Designing a minibinder for a Gordonia MerR family regulator

The target is a putative MerR family transcriptional regulator from Gordonia, or possibly one domain of it: MQISELAATTGHTVATVKFYLRTGLLPPGERTSATRATYDADHVQRLRLIRALIDVGGLSLAQVQQVLEVLGGEDRSPTEVLGAAYFALAGRAPTESDGRVRKVLVELGWAPLSHDPYLARLEEVVIALDDLGVPISDDALRTYARAAMDVATVDIDRADISSNQMTNLSKGLTTMAAGTILYEPILTGLRRLAHAEITISRYGRPTPADDERAHDKMGE

The starting binder has 65 residues: SMLTFHLIMIASGYILSQGGIKSPKARRLAKELVKEVVDIVDKTKDPKEAVAKVEKAIDKMAAKL

Predicted structure:
């Protein structure tokens, strides 16, 4: 396929794909002339991986480049690349797996792996909030965990339906992981909209007959 | 299953993070661990028991680095 179709198929701009080619994040295409190249399914898969690392993993473009360079550009399984990226996002993990967040989740009946880098990241976040003087309570952590469970249940139920229709287990596992990872912006966006909705419901909007009282000053 | 995928990703990523992403030894051990994780999940009906067995398997494999 040509570069314009590659960009459209993967949800990138042509300028972004050209930038990835120039920086080596995307390997070169098969040349058909001095000025043209064609791209294949491996290029599509690579661009989808880069997008997942940025959009779901929260990696900067520099971090994506570092992860891909560390892997040496060798032909690696998707699991190896995703595992390496997953741990790169965690930053520094605690040396012990028995932190405050883990204890709260276990009390809720969860069984998180002590080696999960997102558990380690959350342990660092709660310590940082304490150090900043804006601690999160255990009750708030429990509320967030219950909400995350409800959302994750939707994601898993969707993935189970898709998996039942698939004949290739490895492809099914990759598709399910990509689906659950890509839903992150929906969750964060809806949380922001919920903040606005609660504000409107509790304080109401002034009617045109109401004065311009300082309701706006207080309802933020 | 999603459990199997999640456990494989964490197990292989942990070994590579501890032993070095380019280390031939770490890569070999990570591949061995992935096979063990699949076997644990297939043979263990209780998911929480499977997770506990995988945690022990990760620690045992990491000790070989």

The binder's first helix lies against a helical surface of the target that includes Thr79, Leu82, Tyr86 and Phe87. Its second helix reaches target Arg76 and Glu80, and its third runs along the target loop from Ala111 to His115. All structures and outcomes here are computed predictions, plausible but untested by experiment.

Each variant is made from the current lead, the best design so far, which at first is the starting binder.

Problem. Binder Tyr14, in the first helix, rests against target Phe87 and His115. Evaluate how Tyr14 to Met affects the binder.

Solution. It probably underperforms the current lead, so Tyr14 stays. The variant has no reliable modelled placement, but a flexible methionine may be a poor substitute for a ring beside these aromatic target residues.

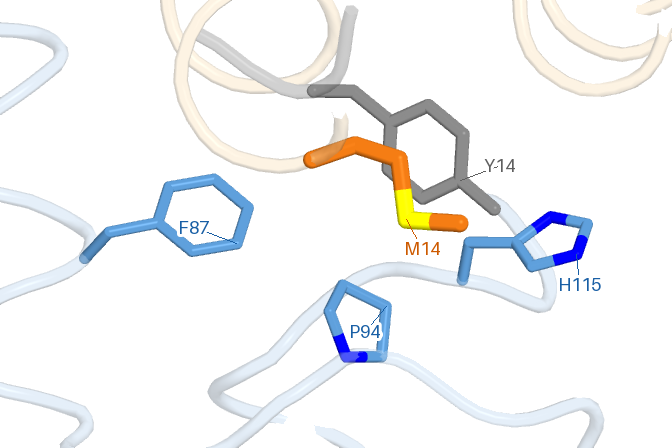
Tyr14 to Met near target Phe87, Pro94 and His115, with the old side chain gray, the new one orange and target residues blue. Dashes in these pictures mark polar contacts in a single prediction; a bond that most other predictions lack is treated as absent in the text.

Problem. Binder Arg27, in the second helix, forms a salt bridge with target Glu80 and lies against the like-charged Arg76. Should Arg27 to Lys take priority when choosing binders to make?

Solution. There is no particular reason, as predicted binding is about the same, and Arg27 stays. Lysine only grazes Glu80. Losing the salt bridge may be offset by less repulsion from Arg76.

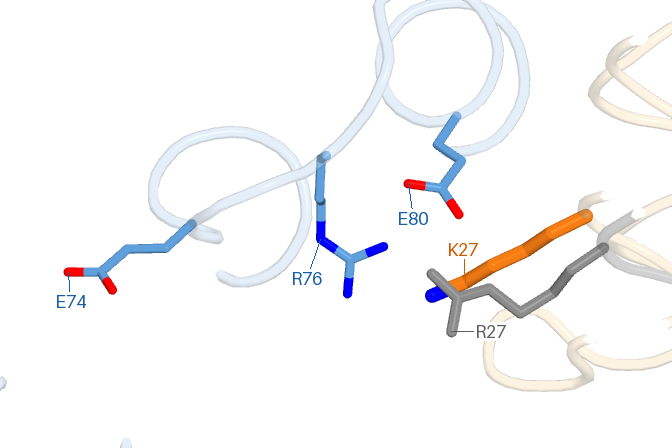
Arg27 to Lys near target Glu74, Arg76 and Glu80.

Problem. In the binder's first helix, Ile8 touches target Thr79, and Gly13 grazes target Gly83 and Phe87. In its second, Lys31 just reaches target Glu80. Indicate whether combining Ile8 to Val, Gly13 to Ile and Lys31 to Ile raises, lowers or preserves binding.

Solution. The combination lowers predicted binding and is dropped. The modelled complex is too uncertain to show new contacts. Crowding at position 13 is plausible, but no single mutation can be blamed.

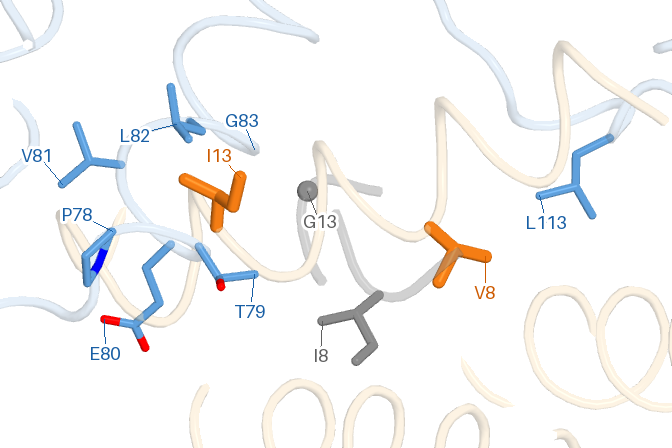
Gly13 to Ile and Ile8 to Val, laid onto the earlier design's pose, near target Thr79, Leu82 and Gly83.

Problem. Binder Glu55, in the third helix, leans on target Leu113 and hydrogen-bonds to Ser114, including its backbone. Is the Glu55 to His variant predicted to bind more strongly?

Solution. No, it is predicted to bind more weakly, and Glu55 stays. No dependable pose emerges. A histidine ring probably cannot reproduce the way a carboxylate accepts hydrogen bonds from this loop.

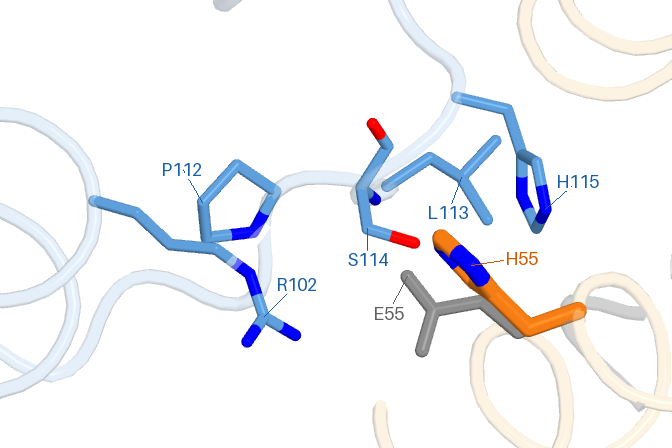
Glu55 to His, laid onto the earlier design's pose, near target Leu113, Ser114 and His115.

Problem. Evaluate Glu55 to Phe, which changes the same binder residue beside target Leu113 and Ser114.

Solution. It probably falls short of the current lead and is set aside. Its placement is also uncertain. Phenylalanine could suit a neighboring leucine, but its side chain cannot hydrogen-bond to Ser114, which likely matters more.

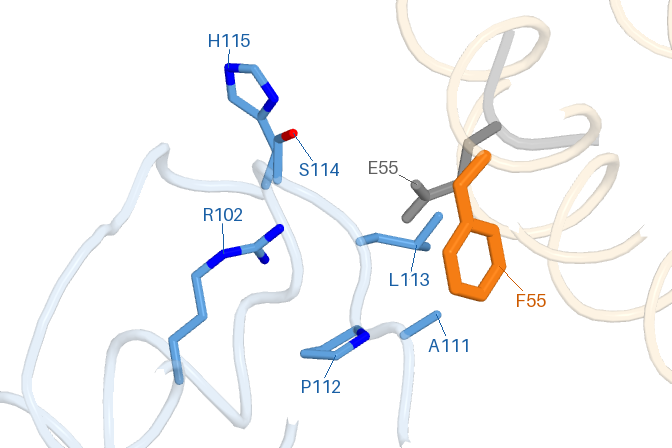
Glu55 to Phe near target Arg102, Leu113, Ser114 and His115.

Problem. Binder Ser17, in the first helix, sits against target Phe87. Does Ser17 to Ala deserve priority?

Solution. Yes, predicted binding rises, and this variant becomes the current lead. Alanine keeps Phe87 and adds target Pro94. Binder Tyr14, Gln18 and Lys22 gain contacts with target Thr95, Pro94 and Glu69, respectively. A small, nonpolar, helix-favoring residue probably lets the helix settle against this hydrophobic patch.

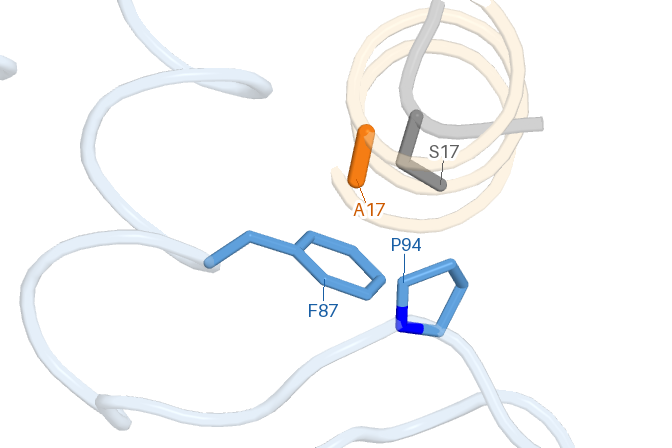
Ser17 to Ala near target Phe87 and Pro94.

Problem. Binder Ser12, in the first helix, hydrogen-bonds to the backbone of target Thr79. Indicate whether Ser12 to Thr raises, lowers or preserves binding.

Solution. It raises predicted binding and is carried forward. Threonine packs against Thr79 in place of the hydrogen bond, while binder Lys22 loses its packing with target Glu69. The added methyl group may fill space that serine leaves open.

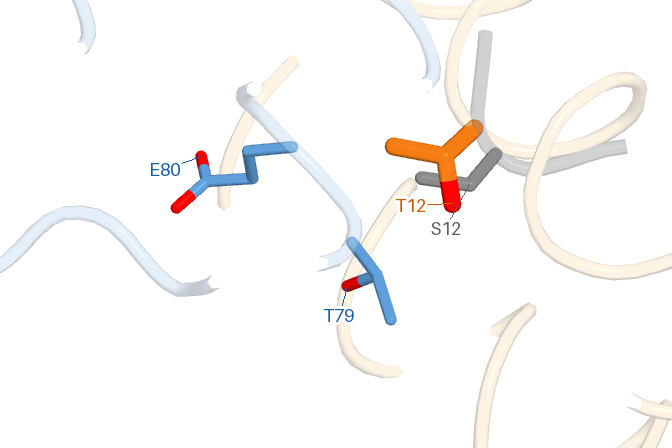
Ser12 to Thr near target Thr79 and Glu80.

Problem. Binder Gly13 lightly brushes target Gly83, Ala84 and Phe87. Is the Gly13 to Met variant expected to bind more strongly?

Solution. No, it is expected to bind far more weakly, so glycine stays. The binder cannot be placed with confidence. The helices probably approach too closely here for a large side chain, which also fits the earlier variant containing Ile13.

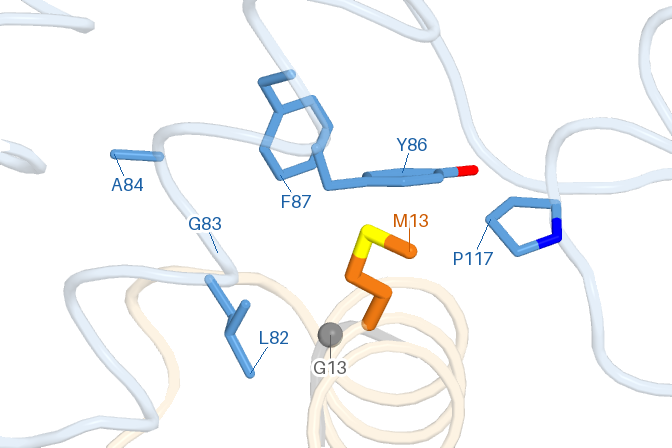
Gly13 to Met near target Gly83, Ala84, Tyr86 and Phe87.

Problem. Binder Ile8 lies against target Thr79. Evaluate Ile8 to Ser against the current lead.

Solution. It probably outperforms the current lead, and takes its place. Serine still touches Thr79, while binder Ile10 trades target His115 for Phe87. A small polar residue may sit more comfortably beside Thr79, though the contacts do not clearly explain the gain.

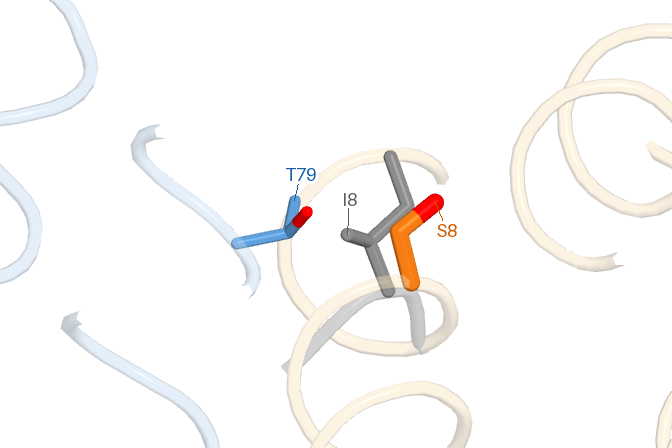
Ile8 to Ser beside target Thr79.

Problem. Binder Ile21, in a loop, touches target Gln66, Val70 and Ala84, and its backbone hydrogen-bonds to Arg76. Binder Glu55 now forms a salt bridge with target Arg102, touches Leu113 and His115, and hydrogen-bonds to Ser114. Binder Lys64, in the third helix, makes no lasting target contact. Should a variant combining Ile21 to His, Glu55 to Asp and Lys64 to Leu be prioritized?

Solution. Yes, computed binding rises, and all three mutations are kept. His21 retains Val70 and the backbone bond, and Leu64 still has no steady partner. Asp55 gives up the salt bridge but keeps the other interactions, adding packing with Ser114 and a hydrogen bond to His115.

Elsewhere, binder Val54 gains target Leu113, binder Ile10 and Ala17 lose target Phe87, and binder Lys22 loses a salt bridge to target Glu69. The shorter acid may draw the third helix toward the target loop, but the gain belongs to the mutations jointly.

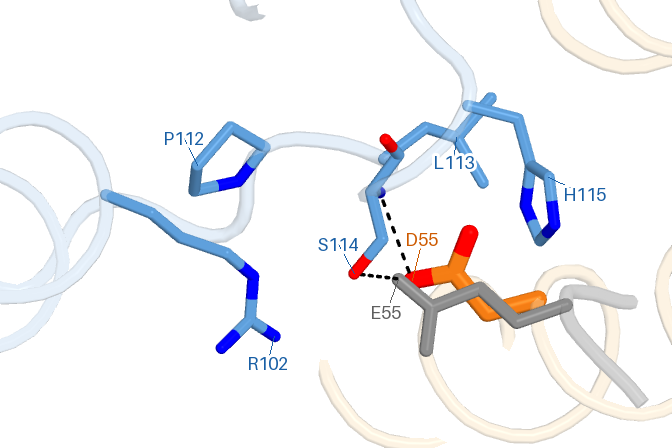
Glu55 to Asp near target Arg102, Leu113, Ser114 and His115.

Problem. Binder Tyr14 now spans target Phe87, Pro94, Thr95 and His115. Does Tyr14 to Leu raise, lower or preserve binding?

Solution. It lowers predicted binding and is not kept. Leucine retains only His115. Binder Ala17 and Gln18 lose target Pro94, and binder Phe5 loses target Asn168, although binder Ile58 gains target Leu113. Leucine seems too short to bridge the patch.

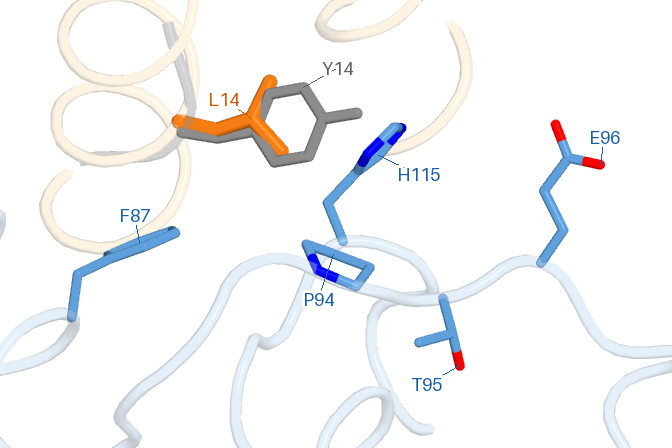
Tyr14 to Leu near target Phe87, Pro94, Thr95 and His115.

Problem. Binder Tyr14 still covers that patch. Is the Tyr14 to Ile variant predicted to bind more strongly?

Solution. No, its predicted binding is far weaker, and tyrosine stays. Isoleucine touches target Phe87, Pro94 and His115 but misses Thr95. Binder Ile10 loses target Asp116, and binder Phe5 shifts from target Asn168 to Met166. These changes hardly explain so large a drop, but the results with Met, Leu and Ile together suggest a need for tyrosine's broad ring or its hydroxyl.

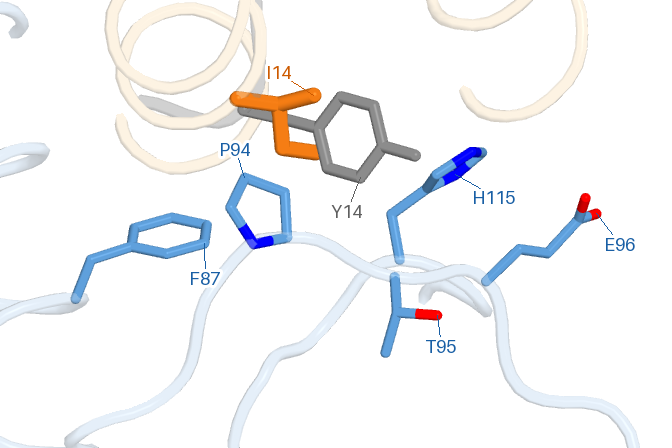
Tyr14 to Ile near target Phe87, Pro94, Thr95 and His115.

Problem. Binder Ile10, in the first helix, nestles among target Tyr86, Leu113 and Asp116. Evaluate the effect of Ile10 to Thr.

Solution. It probably does worse than the current lead, so Ile10 remains. Threonine keeps only Leu113, and binder Phe5 again moves from target Asn168 to Met166. The smaller, more polar side chain likely underfills a largely hydrophobic space.

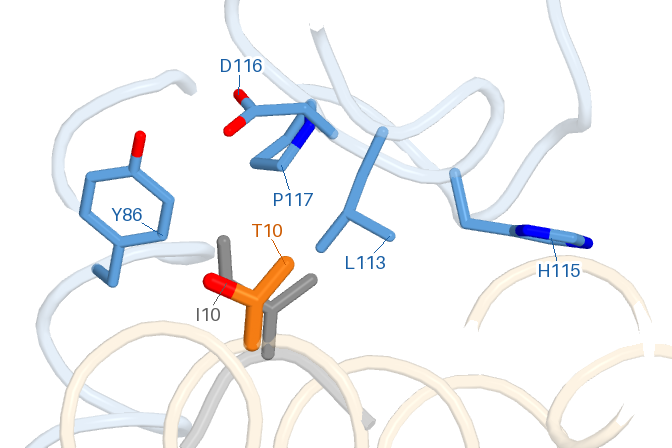
Ile10 to Thr near target Tyr86, Leu113 and Asp116.

Problem. Binder Asp55 lies along target Leu113, Ser114 and His115, hydrogen-bonding to the serine and histidine. Should Asp55 to Ala be prioritized?

Solution. No, predicted binding falls sharply, and Asp55 stays. Alanine only skims Leu113. Binder Val54 loses that leucine, binder Phe5 loses target Asn168, and binder Arg27 loses its hydrogen bond to the backbone of target Asp75. As with His and Phe here, removing the carboxylate probably unfastens the binder from the loop.

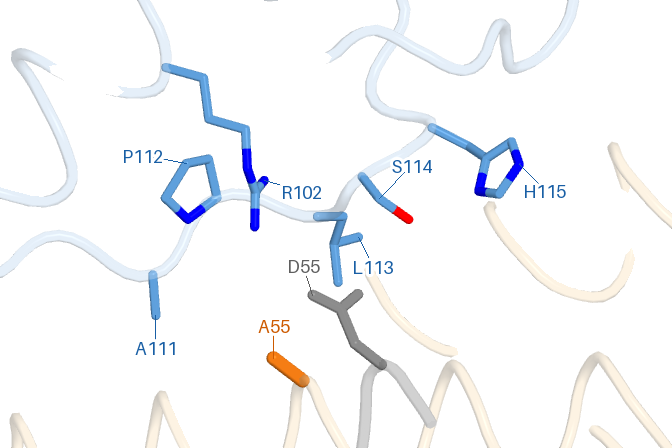
Asp55 to Ala near target Leu113, Ser114 and His115.

Problem. Binder Ala17 rests on target Pro94. Indicate whether Ala17 to Leu raises, lowers or preserves binding.

Solution. It lowers modelled binding, so alanine is retained. Leucine meets target Phe87 instead of Pro94. Binder Ile10 also gains Phe87, while binder Phe5 loses target Asn168. The extra bulk may hold the helix away from Pro94.

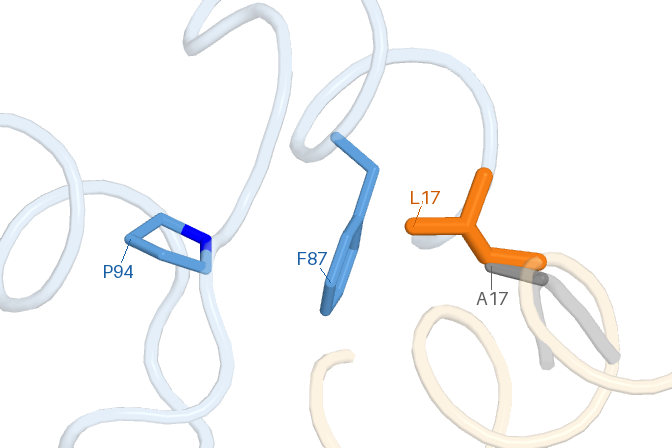
Ala17 to Leu near target Phe87 and Pro94.

The best design overall carries Ile8 to Ser, Ser12 to Thr, Ser17 to Ala, Ile21 to His, Glu55 to Asp and Lys64 to Leu. It is predicted to bind far better than the starting binder, with a confidently modelled interface.

Its sequence is: SMLTFHLSMIATGYILAQGGHKSPKARRLAKELVKEVVDIVDKTKDPKEAVAKVDKAIDKMAALL

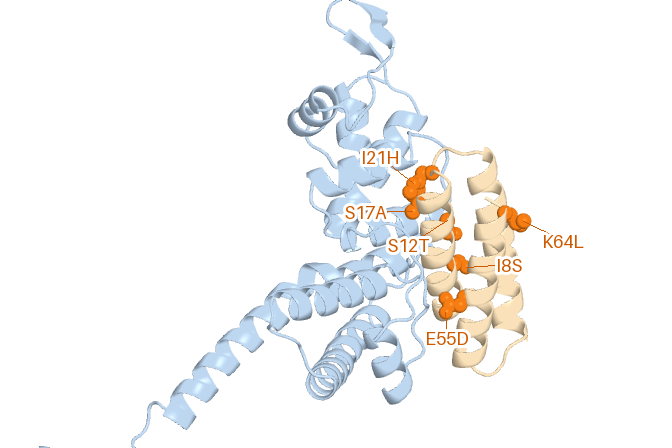
The whole final complex, with the target pale blue, the binder pale orange and side chains that differ from the start as orange spheres.

The predictions favor a binder whose first helix fits closely against the target, with tyrosine at 14 spanning target Phe87, Pro94, Thr95 and His115, and hydrophobic isoleucine at 10 beside target Tyr86 and Leu113. On the third helix, they favor an acid at 55 that hydrogen-bonds to the target loop around Ser114. Aspartate fills that role in the best design, though its advantage over glutamate is not isolated.

Around these anchors, the predictions prefer compact binder residues: glycine at 13, alanine at 17, and serine at 8 and threonine at 12 beside target Thr79. They argue against bulk at 13 or 17, aliphatic replacements at 14, a smaller polar residue at 10, and loss of the carboxylate at 55.